Student: The target is tomato protein STIG1, with this sequence: SVTNHTYSTTNSYTNVALSARKVVFPPPRQLGKDNSDDDDLICKTCKRLSEHRTCCFNYFCVDLFTNRFNCGSCGLVCIVGTRCCGGICVDIKKDNGNCGKCNNVCSPGQNCSFGLCVSA

The starting minibinder is: MSKEERKEIKRKARAYMESLREAYKATEDEGEKESIKWFYEQASYLYKKAKSEKAFNLLEYILELTEQLLKQAGLPLKQ

A model of the two together, with the target as the first chain:
Amino acid sequence: SVTNHTYSTTNSYTNVALSARKVVFPPPRQLGKDNSDDDDLICKTCKRLSEHRTCCFNYFCVDLFTNRFNCGSCGLVCIVGTRCCGGICVDIKKDNGNCGKCNNVCSPGQNCSFGLCVSA
Amino acid sequence: MSKEERKEIKRKARAYMESLREAYKATEDEGEKESIKWFYEQASYLYKKAKSEKAFNLLEYILELTEQLLKQAGLPLKQ
Repeated sequence: SVTNHTYSTTNSYTNVALSARKVVFPPPRQLGKDNSDDDDLICKTCKRLSEHRTCCFNYFCVDLFTNRFNCGSCGLVCIVGTRCCGGICVDIKKDNGNCGKCNNVCSPGQNCSFGLCVSA
Repeated sequence: MSKEERKEIKRKARAYMESLREAYKATEDEGEKESIKWFYEQASYLYKKAKSEKAFNLLEYILELTEQLLKQAGLPLKQ
């Protein structure tokens, strides 16, 4: 399969060269049987606010489209210098479609350099 | 988890929350500011609610991620 960039392969959190913009952190310890159920209501209402929100690790209600530390999926951390734009970790210093910030599209004939659209 | 360990986690939480406040002021990128704000809100909430071992484990996890966020960004981390 060509899914070596998924979370289920032998690739570790150090597989940065193939997935240049993200690292997977291990989940929090002790997510099993515990008597901390009073915060479960947060998870039950999480998607009510946005289709992009989900409950990560049975506790954190996050927006998968914008949360750098749960970008597109729980536990998917965008590396330093990248940002979560629409659920994808992008390098805002080089990405012509997200130059300097999400959704800042460089004009034809320009390229993103250090977060600024400049003439190629 | 011992009483001493919980006390240390709360001490670290206060220090890291202050670091997050400073990082928020120093950061110009709106997306990064939102991430910093999210970590502060989680740490603050868990700090106030931390009575169970689960809450302390989650707080410790948030502090660990805060450390990674600030160190990788080259921003100060207070003790």

Tutor: The structures and binding effects we discuss are all computed, and would need experiments to confirm them.

Student: What does E64R do in the binder's third helix?

Tutor: Predicted affinity is far higher. The starting design has no reliable placement on the target, whereas R64 lies against target F25 and hydrogen-bonds to the backbone of target P26 and P27. Arginine can donate hydrogen bonds to backbone carbonyls, which glutamate cannot, and that probably helps. This variant becomes the working design.

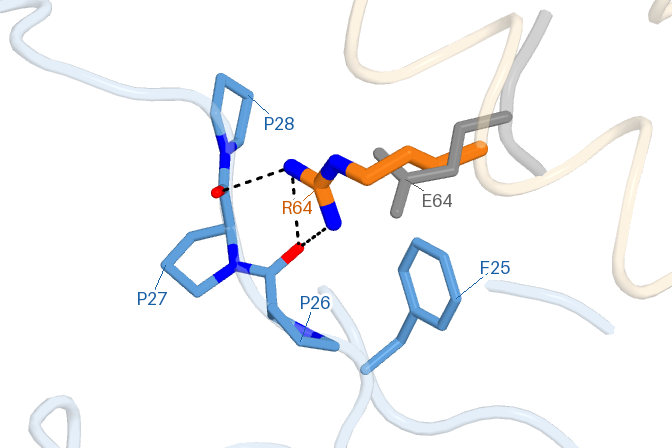
E64R, with the old side chain in gray, the new one in orange and target F25, P26, P27 and P28 in blue. The close-ups each come from a single predicted structure, whose polar contacts are dashed; the description keeps to bonds found in a majority of the models.

Student: And R64V, at the same position?

Tutor: Computed binding goes down sharply, and the binder's placement is uncertain again. Valine is short and has no side-chain donors, so removing glutamate's charge seems insufficient without arginine's reach and hydrogen bonding. R64 stays.

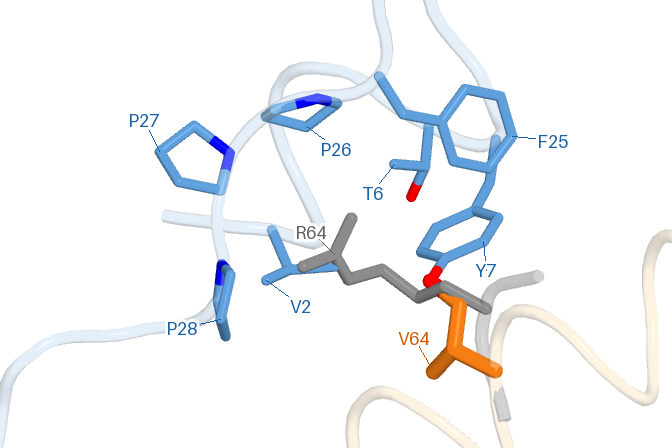
R64V, shown with target residues including F25, P26, P27 and P28.

Student: How about K54H, earlier in that helix?

Tutor: It ranks worse. Binder K54 rests against target L31, D34 and D39, forming a salt bridge with D39. Histidine instead hydrogen-bonds to target D39 and the backbone of target F57. Being shorter and mostly neutral, it may suit this acidic stretch less well, so the working design keeps lysine.

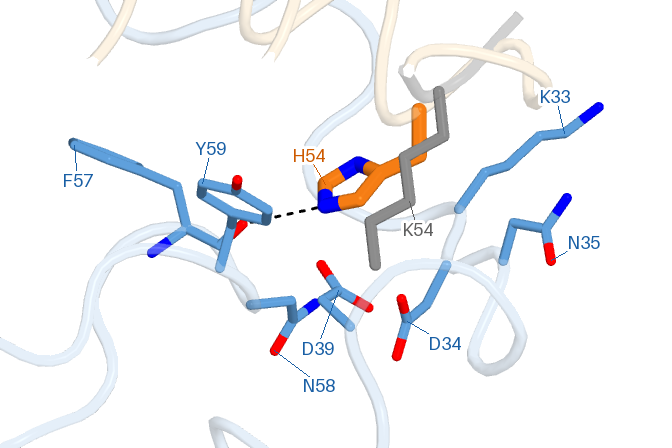
K54H among target residues including D34, D39 and F57.

Student: What happens with W38M+K54L?

Tutor: The modelled interaction gets much weaker, with no dependable bound arrangement. In the working design, W38 on the second helix covers target F60 and V62, while K54 pairs with target D39. This variant gives up both a broad ring and a positive charge, so we cannot apportion the loss. Neither edit is kept.

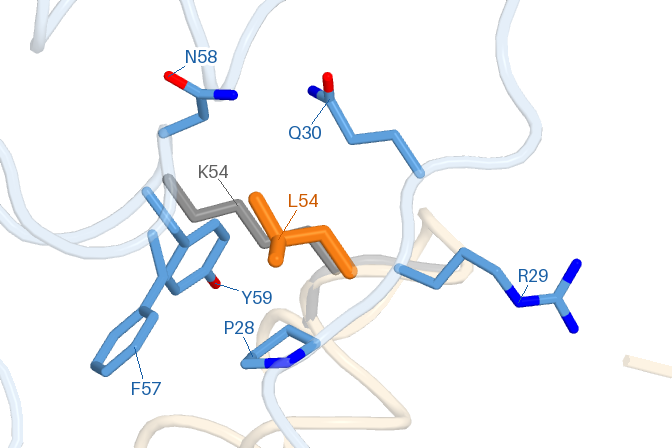
K54L near target P28, R29, Q30 and F57 to Y59, with the old binder laid onto the new pose.

Student: What about N57Y+I62V, both in the third helix?

Tutor: Predicted affinity is about the same. Binder N57 hydrogen-bonds to the backbone of target R29 and Q30, and tyrosine trades those bonds for packing against the same residues. At binder position 62, valine touches target F60 just as isoleucine does. Contacts also change elsewhere, including a new salt bridge from binder E60 to target R29, so gains and losses may cancel. The working design is unchanged.

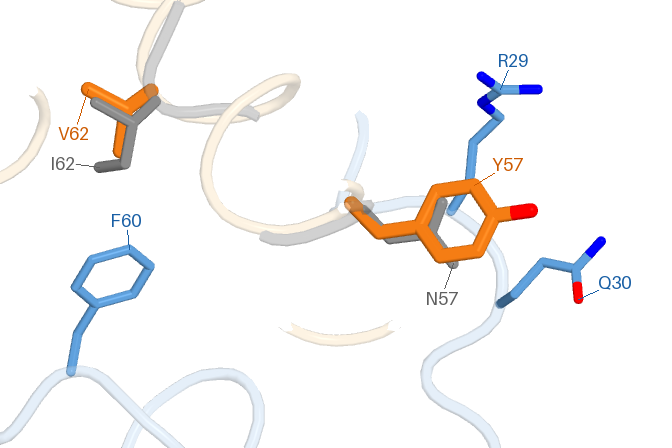
N57Y+I62V with target R29, Q30 and F60.

Student: How does L46W fare in the second helix?

Tutor: Computed binding goes down. Leucine and tryptophan both contact target Y59 and F60, but with tryptophan, binder W38 and Q42 lose target F60, and binder Y45 loses target Y59. The bulky ring plausibly keeps its neighbours from settling on this aromatic patch. We keep L46.

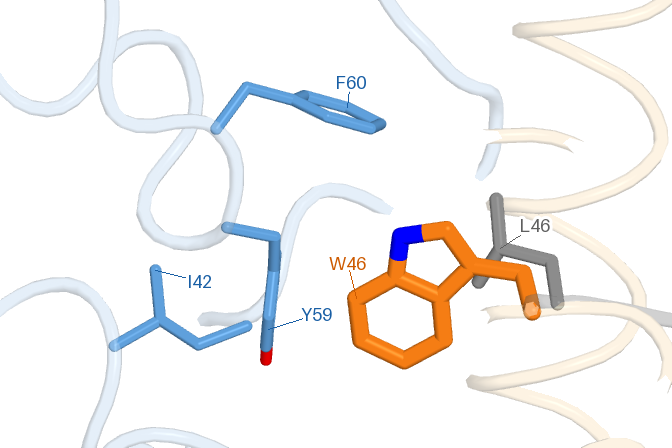
L46W beside target I42, Y59 and F60.

Student: And Q42L, one turn away?

Tutor: That variant ranks far worse and is dropped. Binder Q42 sits against target F60, while the leucine variant cannot be placed with confidence. Leucine would ordinarily be a reasonable partner for phenylalanine, so the contacts do not explain this loss.

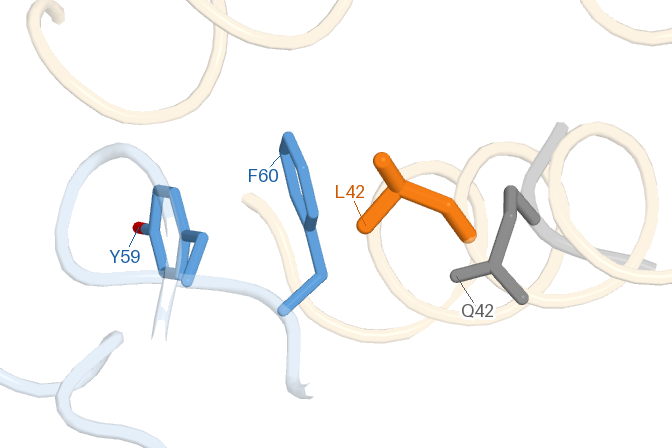
Q42L next to target Y59 and F60.

Student: What does W38S do?

Tutor: Predicted affinity is much lower, and no trustworthy pose emerges. Small, polar serine is unlikely to cover target F60 and V62 as tryptophan does. Because this edit comes alone, it shows that binder position 38 matters in its own right. W38 remains.

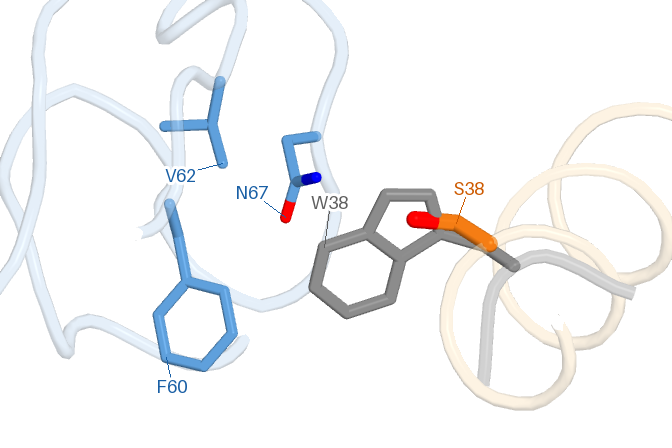
W38S with target F60, V62 and N67.

Student: What comes of L46I+K54S?

Tutor: The modelled interaction gets weaker. Isoleucine preserves the contacts with target Y59 and F60. Serine hydrogen-bonds to target D34 and the backbone of target G32, but gives up lysine's salt bridge to target D39. Farther along, binder Y61 loses target F57 and binder R64 no longer rests on target F25. A cost for losing the charge would agree with K54H, though either edit could contribute. Both are set aside.

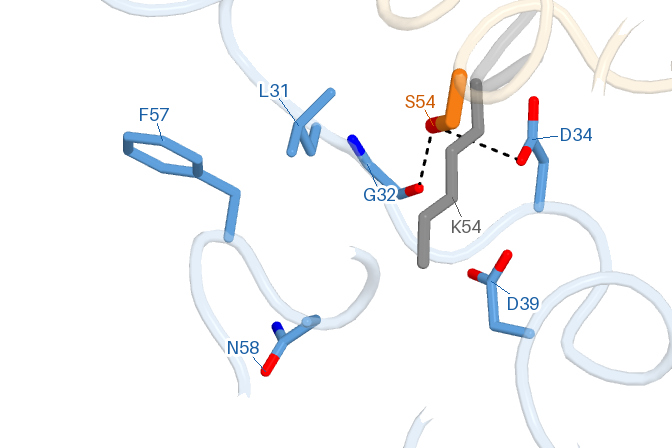
K54S amid target residues including L31, G32, D34 and D39.

Student: How about Y61N, in the middle of the third helix?

Tutor: Computed binding goes down steeply, leaving the bound position unresolved. Binder Y61 nestles among target F25, P27, P28, F57 and F60. Proline and phenylalanine rings offer good surfaces for an aromatic side chain, and asparagine is probably too small and polar to fill that space. Tyrosine stays.

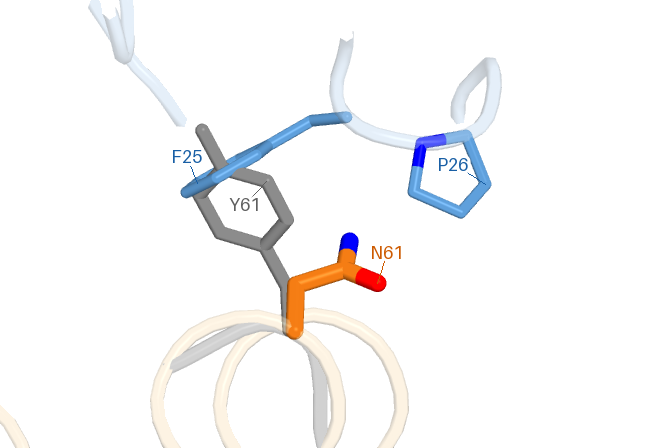
Y61N near target F25 and P26, with the old binder superimposed on the new pose.

Student: Farther along that helix, what does Q68I do?

Tutor: It ranks about level with the working design. Isoleucine touches target F25, as glutamine does, and reaches nothing new. Elsewhere, binder E53 gains a hydrogen bond to target Q30 while binder K54 loses its salt bridge to target D39. Making position 68 nonpolar seems to offer little in itself, and the edit is not kept.

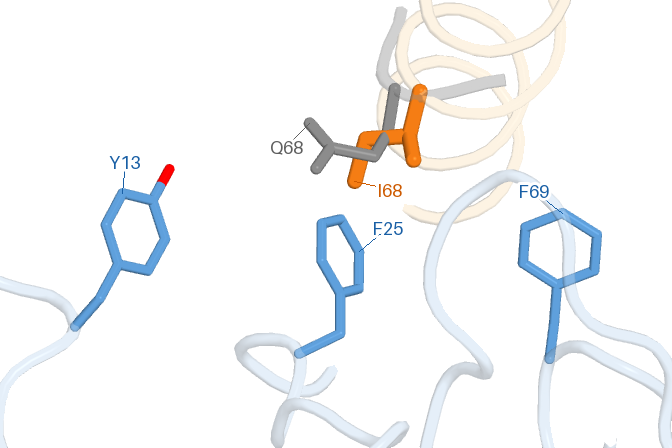
Q68I with target Y13, F25 and F69.

Student: And Q68F?

Tutor: Predicted affinity is higher. Phenylalanine keeps the contact with target F25 and extends to target V23. Nearby, binder Q72 switches its hydrogen bond from target R68 to the backbone of target V80. The comparison with isoleucine suggests that the ring's reach and flat face suit this nonpolar patch. The working design now carries E64R+Q68F.

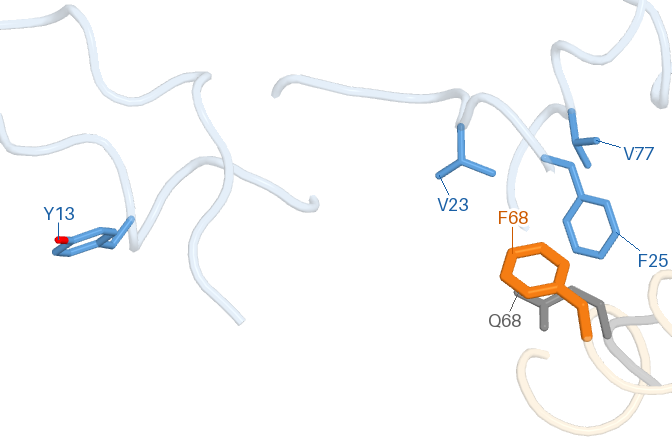
Q68F with target Y13, V23, F25 and V77.

Student: Back in the second helix, what about E34D+F39L?

Tutor: The modelled interaction gets stronger. Binder position 34 makes no consistent target contact with either side chain, and position 39 meets target F69 both before and after. The additions lie elsewhere: binder L65 reaches target F69, and binder F68 reaches target V77. The smaller leucine might let the helices settle more closely, but neither edit can be credited alone. Both join the working design.

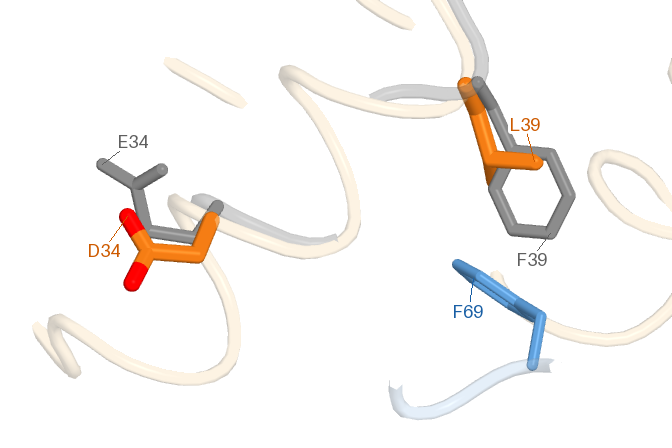
E34D+F39L, shown with target F69.

Student: What is the result of K49I+Y61K?

Tutor: It ranks far worse, and the binder shifts on the target. Binder I49 contacts target Q30 and L31, where K49 has no lasting partner. Lysine at 61, however, retains only target F57 from the cluster surrounding tyrosine, and binder N57 and L58 lose their packing on target R29 and P28, respectively. Losing the ring is a likely cause given Y61N, although K49I is not tested separately. Neither is carried forward.

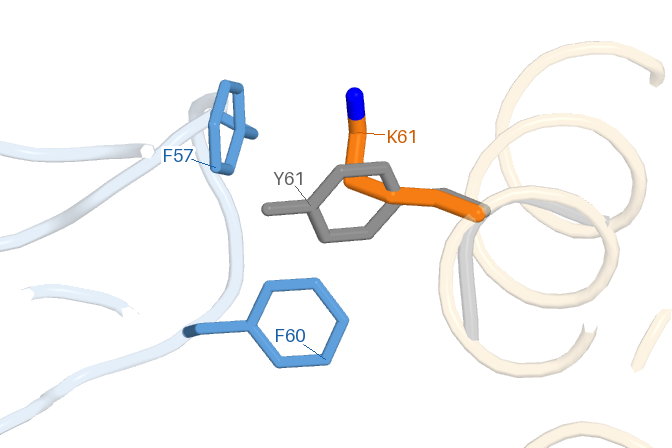
Y61K with target F57 and F60, the old binder overlaid on the new pose.

Student: How does W38Y+L69V compare?

Tutor: Computed binding is essentially unchanged. In the working design, W38 spans target F60, V62 and F69, whereas tyrosine keeps only F69. Binder L69 only grazes the target, and valine there settles against target F69. Tyrosine may be an adequate aromatic substitute, or valine may offset a loss. The working design keeps W38 and L69.

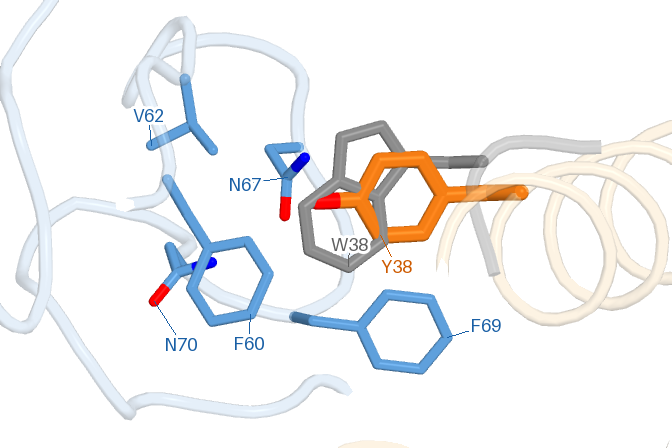
W38Y among target F60, V62, N67, F69 and N70.

Student: And Q42I?

Tutor: Predicted affinity holds about steady, so Q42 stays. Isoleucine contacts target F60 as glutamine does. Elsewhere, salt bridges form from binder E32 to target R83 and from binder K54 to target D34, while the one from binder E5 to target R29 disappears. Position 42 therefore need not be polar. The contrast with Q42L could reflect side-chain shape or the edits adopted in between, and the contacts do not settle which.

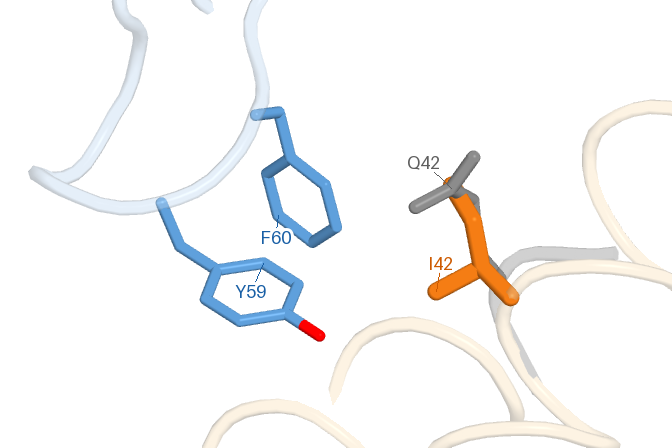
Q42I beside target Y59 and F60.

Student: Which design ranks best overall?

Tutor: The one carrying E34D+F39L+E64R+Q68F. It ranks far better than the start and has a confidently predicted interface. Its sequence is: MSKEERKEIKRKARAYMESLREAYKATEDEGEKDSIKWLYEQASYLYKKAKSEKAFNLLEYILRLTEFLLKQAGLPLKQ

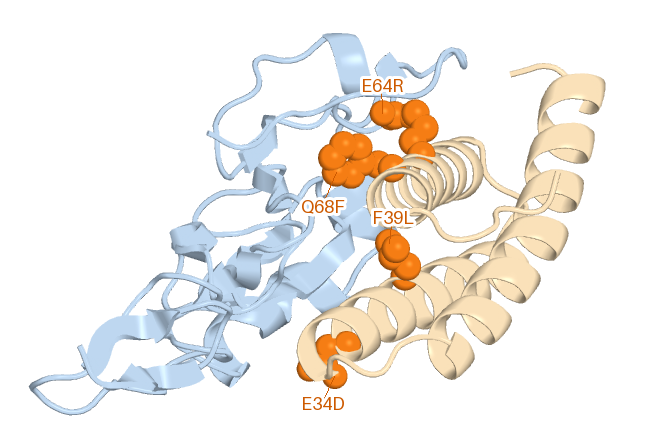
The whole final complex, with the target in pale blue, the binder in pale orange and the side chains that differ from the start as orange spheres.

Student: So what does this target want from a binder?

Tutor: The predictions favor two helices covering the target's aromatic and proline-rich surface. On the binder's third helix, they favor tyrosine at 61 among target F25, P27, P28, F57 and F60, arginine at 64 to bond with the backbone of target P26 and P27, and phenylalanine at 68 across target V23, F25 and V77. Lysine is preferred at binder position 54, although its partner varies: in the best design it bonds to the backbone of target N58.

On the second helix, they favor a large aromatic at 38 facing target F60, V62 and F69, and a medium-sized nonpolar residue such as leucine at 46 against target Y59 and F60. Binder D34 and L39 are favored as a pair, and position 42 accepts glutamine or, in the best design, isoleucine.

They argue against glutamate or valine at binder position 64, asparagine or lysine at 61, serine at 38, histidine at 54, tryptophan at 46 and leucine at 42. Extra bulk or hydrophobicity alone is no guide to predicted affinity here, as a side chain appears to help when it reaches more of the target and still leaves its neighbours room.